Researcher: The target is the Toprim domain of UPF0292 protein MJ1624 from Methanocaldococcus jannaschii: EKPIIVEGKRDVESLEKLGVEGTFIIIAKTPIYLIADELVRKRVKEVILLTDFDRRGRMLAKAIIEEFRHRGIKVNTKIRHEI

The starting binder is a nanobody: QVQLVESGGGLVQPGGSLRLSCAASGFTFSDENMIWVRQAPGKGPEWIAQINTDGNTHRDDSTKGRFTISRDNAKNTLYLQMTSLKPEDTALYYCARGYFRKSPGDYRGPGTQVTVSS

Structure prediction before any mutation:
Amino acid sequence: EKPIIVEGKRDVESLEKLGVEGTFIIIAKTPIYLIADELVRKRVKEVILLTDFDRRGRMLAKAIIEEFRHRGIKVNTKIRHEI
Amino acid sequence: QVQLVESGGGLVQPGGSLRLSCAASGFTFSDENMIWVRQAPGKGPEWIAQINTDGNTHRDDSTKGRFTISRDNAKNTLYLQMTSLKPEDTALYYCARGYFRKSPGDYRGPGTQVTVSS
Repeated sequence: EKPIIVEGKRDVESLEKLGVEGTFIIIAKTPIYLIADELVRKRVKEVILLTDFDRRGRMLAKAIIEEFRHRGIKVNTKIRHEI
Repeated sequence: QVQLVESGGGLVQPGGSLRLSCAASGFTFSDENMIWVRQAPGKGPEWIAQINTDGNTHRDDSTKGRFTISRDNAKNTLYLQMTSLKPEDTALYYCARGYFRKSPGDYRGPGTQVTVSS
């Protein structure tokens, strides 16, 4: 199972309208290392990242990719283009 | 089924204190990191604090020294002790099990409203 990282509740609602079900992770301004710690604890090896591509979203995505790379967690960014 | 029920909110004057509770059921409470999140009108959700399964805590810097997260695993209950409350702390406060959610109904309970006003 690949958890899906979103920025907020609105993103979850949009995905559910499209029939997407799964495990969601909402950032809510949480320090990224704490999210990574939880993913390691749950033995997650890959996540799907669905952040927006505005300036904040690009900065957030970069920080997530770097932190998770250090933990051996793959960040899949390609699924956004297929939704 | 997973349930999280928050309580302890209310109307309080600036400088006041409140203790919020989150009663958990439907999962092994002691196995989960727990968080408090708040959402003020017109704003996105804001992470406040986390307590891990080992008791270690993490808090947002903006609330440093005013809010203390704790848990009682024997009672399946999460707490947030709030002091020196300010009008900008006005929000709906809710607890969550880590950051993981399976559906809209699993994100949190209804929350408890905290209103800080004269």

How does it sit?

Modeller: Every structure and binding effect here is a computed prediction, not a measurement. Numbering is sequential along each chain, not by antibody convention.

In CDR3, Y99 and F100 rest against a target helix around E38, while R101 makes a backbone hydrogen bond with target strand residue F24. In CDR1, E32 forms salt bridges with target R41 and K42, and N33 hydrogen-bonds to target E38. Framework W47 and CDR2's H58 lean on target L34.

Researcher: What do the binder mutations Y99L and K102A do?

Modeller: The mutant ranks lower than the start. Y99 lay against target T30, L34, I35 and E38, while K102 only grazed target G22, T23 and F24. Both side chains shrink, and no reliable pose emerges to show new contacts.

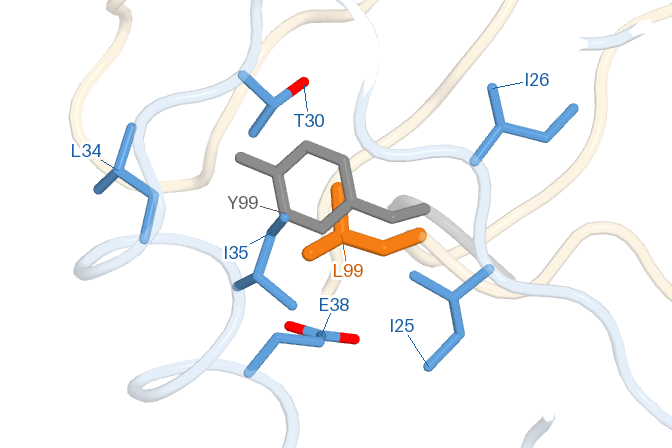
Y99L near target L34, I35 and E38, with the old side chain gray, the new one orange and target residues blue. Only one of the repeated predictions is pictured each time, with dashes for its possible hydrogen bonds; the discussion ignores those that don't recur across predictions.

Researcher: And Y99L with K102N?

Modeller: It is predicted to bind more weakly than the start. Asparagine keeps position 102 polar, but the charge and the ring at 99 are again gone. The placement is uncertain, and neither mutation can be blamed alone.

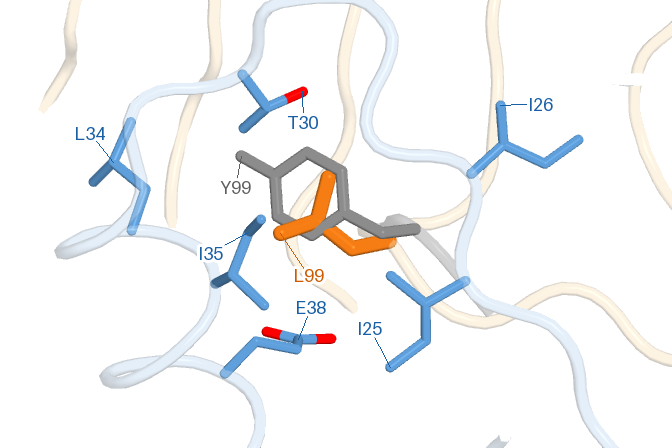
Y99L beside target T30, L34, I35 and E38.

Researcher: What about F100Y and Y107K, both in CDR3?

Modeller: That ranks below the start. F100 nestled among target P3, T23, I25, E38, L39 and K42, while Y107 had no stable contact. An added hydroxyl may be costly to bury there, though the mutant's position is unresolved.

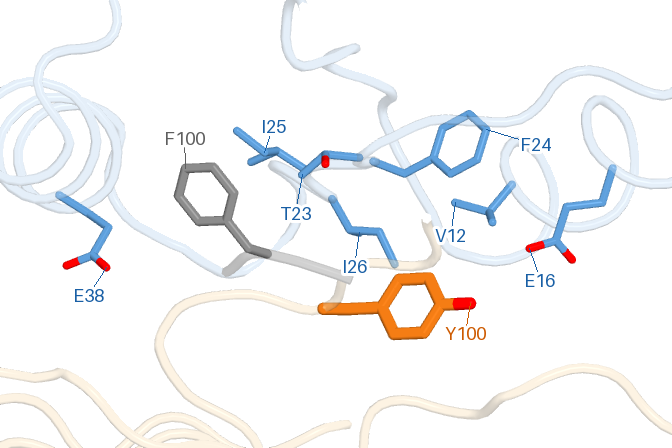
F100Y with target T23, F24, I25 and I26.

Researcher: T53W in CDR2, with S103H in CDR3?

Modeller: Predicted binding is weaker than the start's. T53 only brushed target R41, and S103 target E16. Both replacements are bulkier, but those faint contacts don't explain the loss.

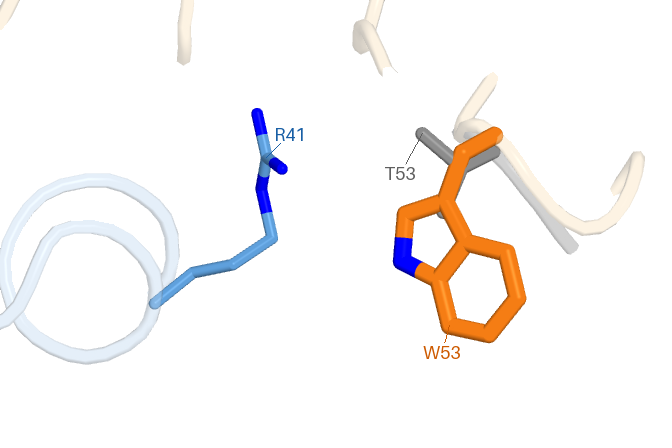
T53W near target R41, overlaid on the earlier pose.

Researcher: How do R101Q and S103D fare?

Modeller: They rank lower than the start, without a dependable pose. R101 touched target I26 and bonded to F24 through its backbone, which glutamine could also do. Aspartate at 103 might be repelled by target E16.

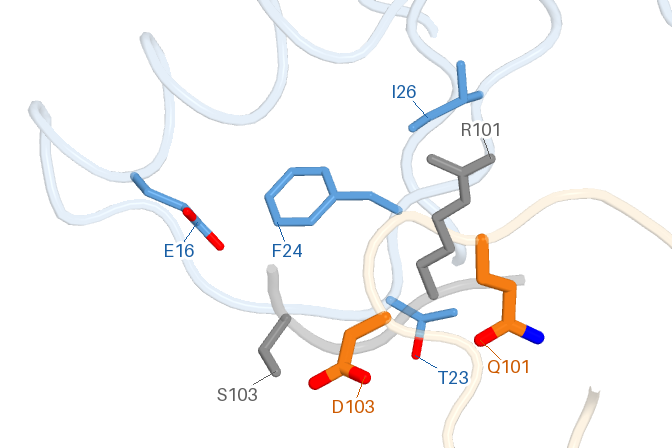
R101Q and S103D with target E16, F24 and I26.

Researcher: F100R with R101L?

Modeller: This mutant is predicted to bind more weakly than the start. It puts a charge where phenylalanine met target I25 and L39, and removes one beside target I26. Burying arginine could be unfavorable, but the new contacts are unknown.

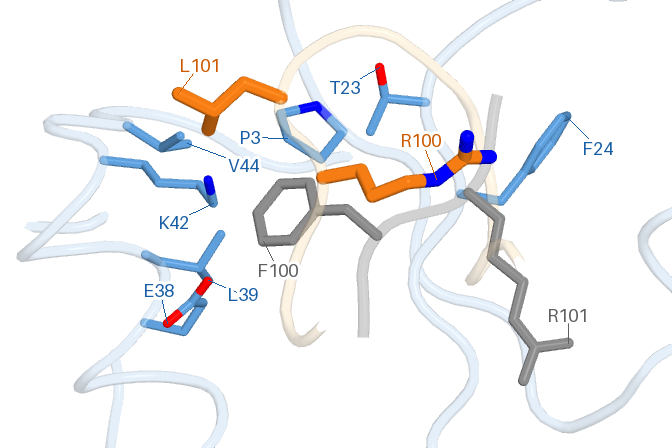
F100R and R101L on the earlier pose, near target F24, E38 and L39.

Researcher: And F100P with R101S?

Modeller: The pair ranks below the start and cannot be placed reliably. The large side chains that met target I25 and I26 are gone, and proline may bend the loop away from target F24.

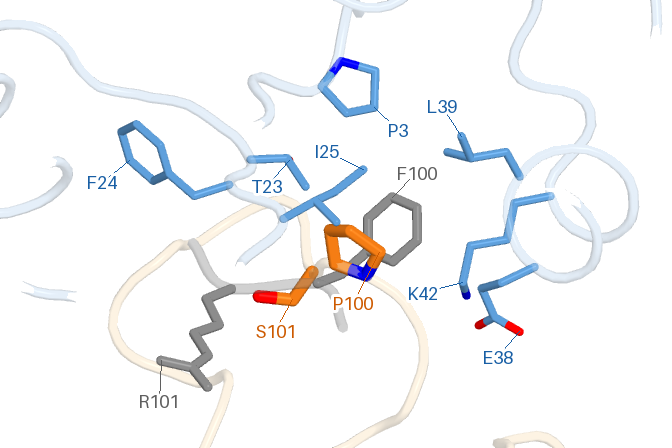
F100P and R101S on the earlier pose, near target F24, I25 and L39.

Researcher: What about Y99L with R101F?

Modeller: It is predicted to bind far more tightly and becomes the running best. L99 keeps tyrosine's contacts with target I35 and E38, gives up T30 and L34, and reaches I25. F101 lies against target T23 and I25, and the backbone bond to target F24 now comes from binder K102 instead of position 101.

That suggests the loop shifts along the strand, bringing two nonpolar side chains onto target I25. Y99L ranked lower with other partners, so context seems to matter, but R101F is never seen alone.

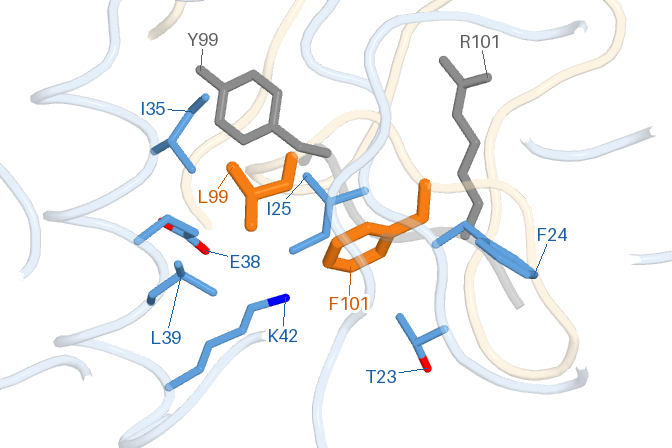
Y99L and R101F with target T23, I25, I35 and E38.

Researcher: From there, F101T and K102R?

Modeller: The mutant ranks far higher and is the new running best, carrying L99 along. T101 stays against target I25 but gives up phenylalanine's contact with T23. R102 keeps the backbone bond to target F24, and adds packing against V12 and a salt bridge with E16. Arginine's long stem and charged tip plausibly suit that nonpolar and acidic pair, although the two mutations cannot be separated. Elsewhere, binder N33 gains packing with target E38, and binder H58 with target Y33.

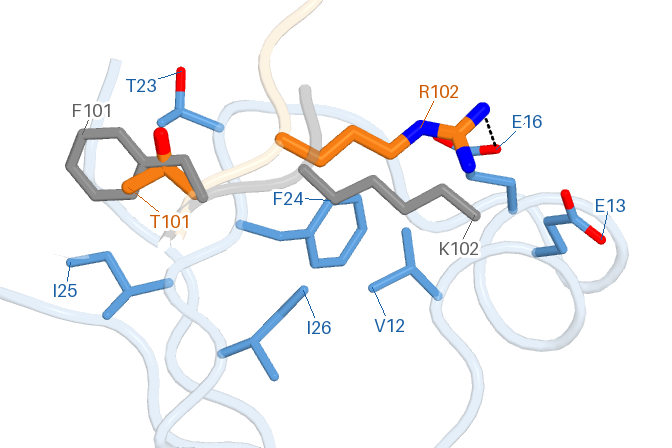
F101T and K102R with target V12, E16, F24 and I25.

Researcher: N33R with L99I?

Modeller: It ranks far below the running best, with no trustworthy pose. N33 hydrogen-bonded to target E38, and L99 fitted against target I25, I35 and E38. Arginine may be too long despite its complementary charge, and isoleucine branches closer to the backbone than leucine.

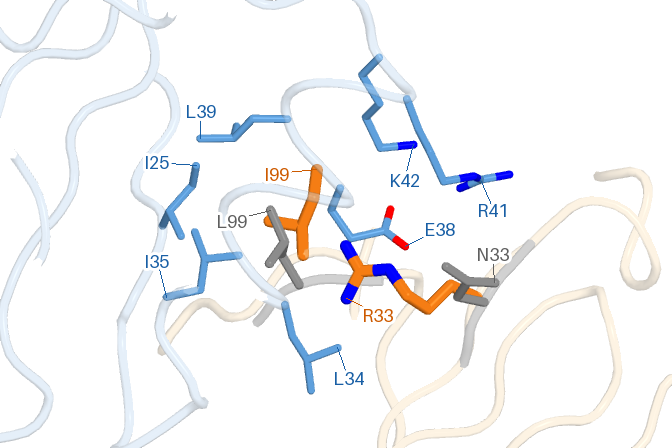
N33R and L99I on the earlier pose, near target I25, I35 and E38.

Researcher: What happens with H58V and, in CDR3, G98Y?

Modeller: Predicted binding is much weaker. H58 hydrogen-bonded to target Y33 and rested against it and L34, and valine's side chain cannot make that bond. G98 just skimmed target E38, so tyrosine might crowd the helix, though its placement is unclear.

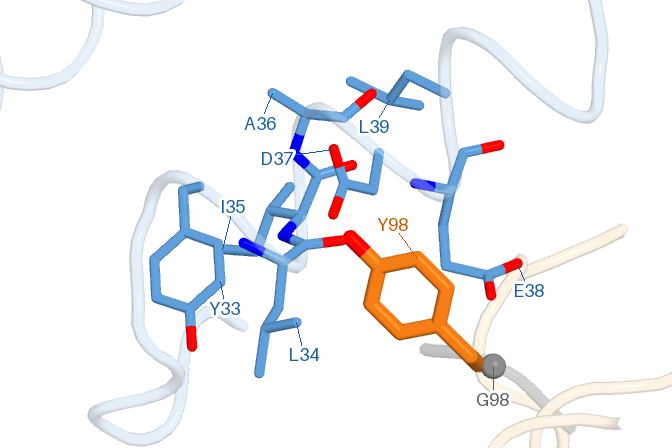
G98Y on the earlier pose, near target L34, I35 and E38.

Researcher: F100P and T101A?

Modeller: They rank far lower. In the running best, F100 lies against target I26 and shares a backbone hydrogen bond with it, while T101 touches target I25. Proline lacks an amide hydrogen and could disrupt the pairing, and alanine offers less surface. No firm pose confirms either idea.

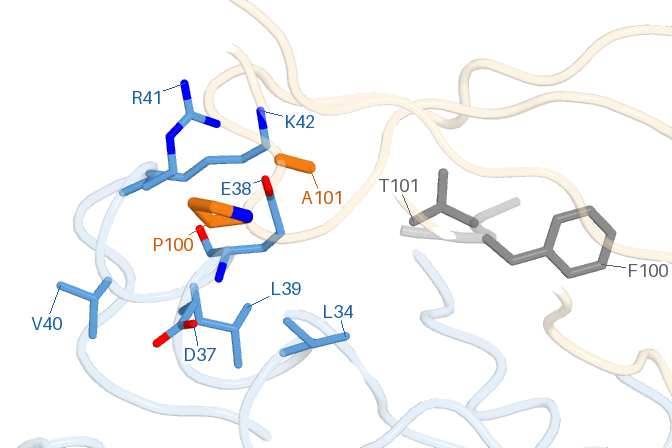
F100P and T101A on the earlier pose, with target E38, L39 and K42.

Researcher: How about G98E with R102V?

Modeller: That is predicted to bind far more weakly than the running best. Valine cannot reproduce R102's salt bridge to target E16, and glutamate at 98 would bring a like charge near target E38. With the pose unsettled, either could be responsible.

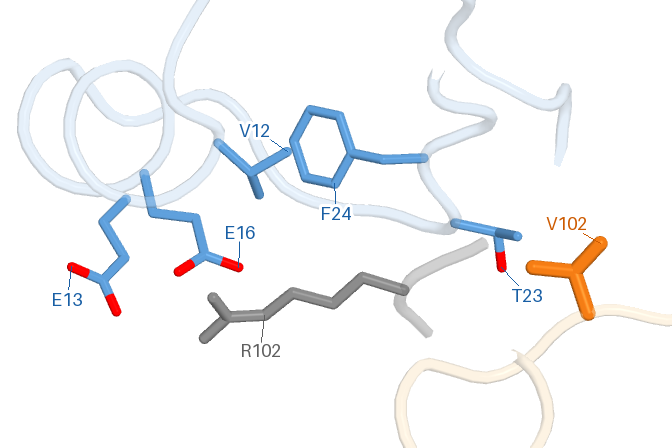
R102V on the earlier pose, near target V12, E16 and F24.

Researcher: E32M with L99V?

Modeller: The mutant ranks much lower and has no clear placement. Methionine lacks the charge that paired E32 with target K42, and valine may be too short to span target I25 and I35 as leucine did.

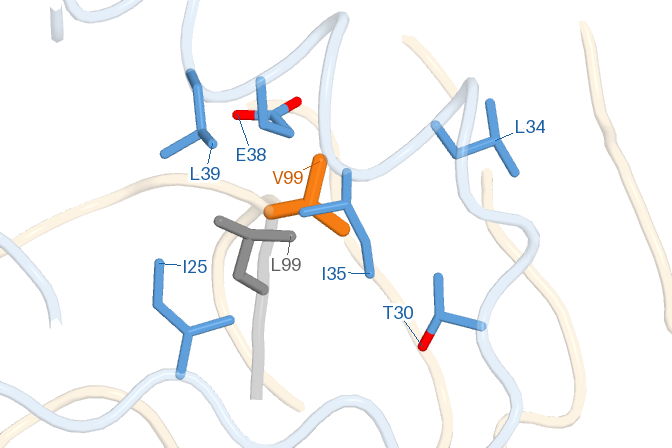
L99V on the earlier pose, near target I25, I35 and E38.

Researcher: And E32Q with N33Y, both in CDR1?

Modeller: Binding is expected to be far weaker. Glutamine keeps roughly E32's shape but cannot form its salt bridge with target K42. Tyrosine may not fit where N33 bonded to target E38. The new contacts remain uncertain.

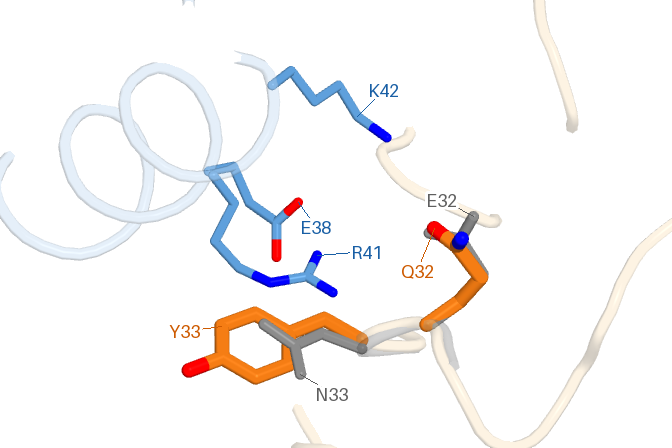
E32Q and N33Y on the earlier pose, near target E38, R41 and K42.

Researcher: N33Q with P104Y in CDR3?

Modeller: This ranks far below the running best, without a settled pose. Glutamine's extra carbon could misalign the amide that met target E38. P104 sat against target G22, and replacing it may also loosen the loop.

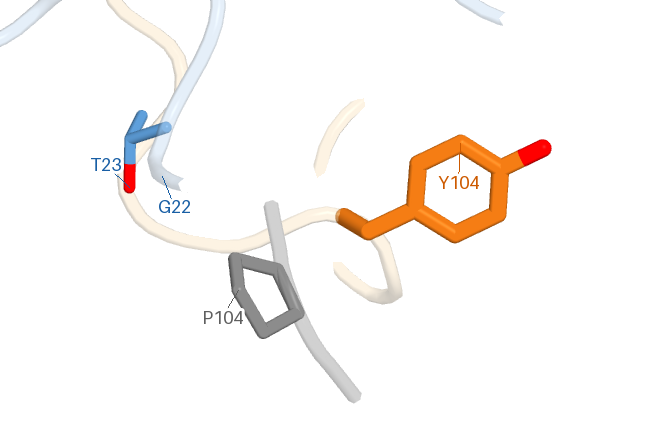
P104Y on the earlier pose, near target G22 and T23.

Researcher: What do E32Y and L99R give?

Modeller: A mutant predicted to bind much more weakly. Target K42 loses its acidic partner, and a charge replaces the leucine against target I25 and I35. Both look like chemical mismatches, though no reliable structure shows them.

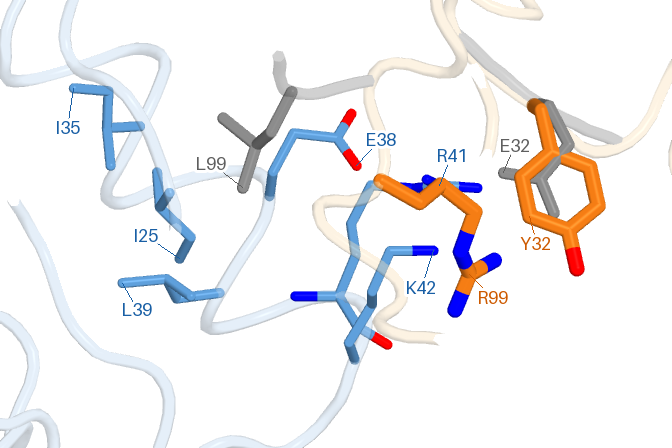
E32Y and L99R on the earlier pose, near target I25, I35 and K42.

Researcher: N33H with S103R?

Modeller: It ranks far lower. In the running best, N33 and S103 fit against target E38 and T23 respectively, each making a hydrogen bond. Larger side chains may spoil those close fits, but where they settle is unknown.

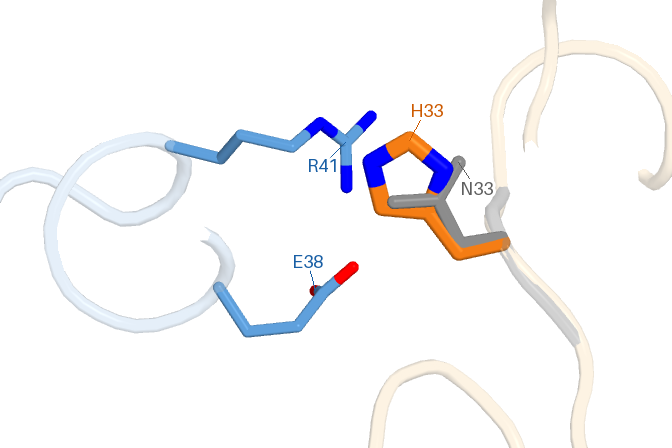
N33H on the earlier pose, near target E38 and R41.

Researcher: L99E with R102A?

Modeller: Far weaker binding is predicted, with the placement in doubt. Glutamate would face leucine's former partners, nonpolar I25 and I35 and acidic E38 on the target. Alanine is probably too short for target V12 and cannot form a salt bridge with E16.

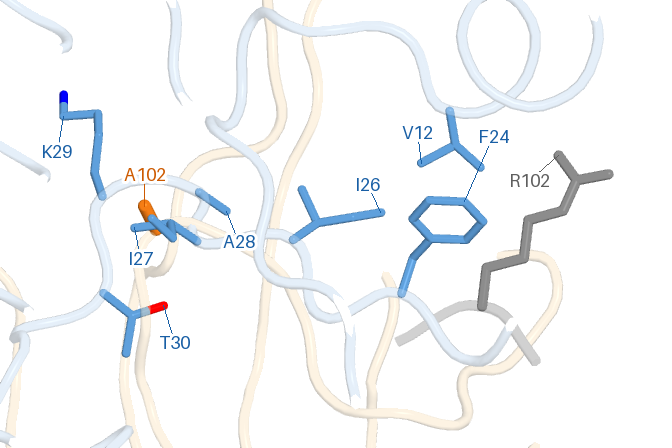
R102A on the earlier pose, with target V12, F24 and I26.

Researcher: Which design is best overall?

Modeller: The one differing from the start by Y99L, R101T and K102R. It ranks far higher than the start and has a confidently predicted interface: QVQLVESGGGLVQPGGSLRLSCAASGFTFSDENMIWVRQAPGKGPEWIAQINTDGNTHRDDSTKGRFTISRDNAKNTLYLQMTSLKPEDTALYYCARGLFTRSPGDYRGPGTQVTVSS

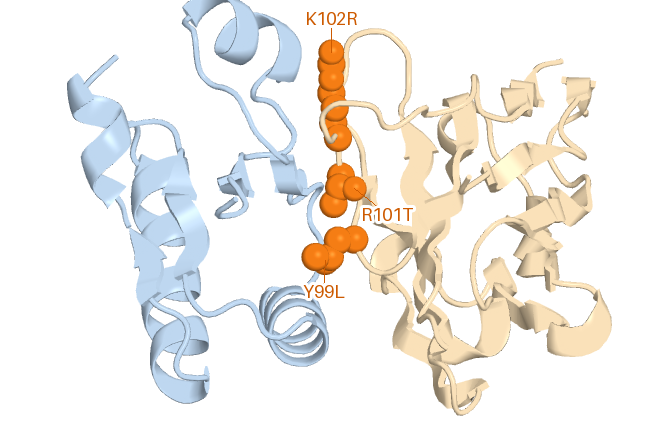
The final complex, with the target pale blue, the binder pale orange and the side chains changed by Y99L, R101T and K102R as orange spheres.

Researcher: So what does this target want from a binder?

Modeller: The predictions favor a CDR3 lying along the target's strand, with binder F100 and R102 making backbone bonds to target I26 and F24. They favor leucine at 99 against target I25 and I35, a compact threonine at 101, and arginine at 102 reaching target V12 and E16. Around that core, they favor an acidic residue at 32 for target K42, small polar N33 and S103 for target E38 and T23, and the rings of W47 and H58 against target L34.

They disfavor charge or a different branching at 99, proline at 100, short nonpolar residues at 102, neutralizing 32, and extra bulk at 33, 98 or 103. Because the mutations come in pairs, each single-position preference is an inference.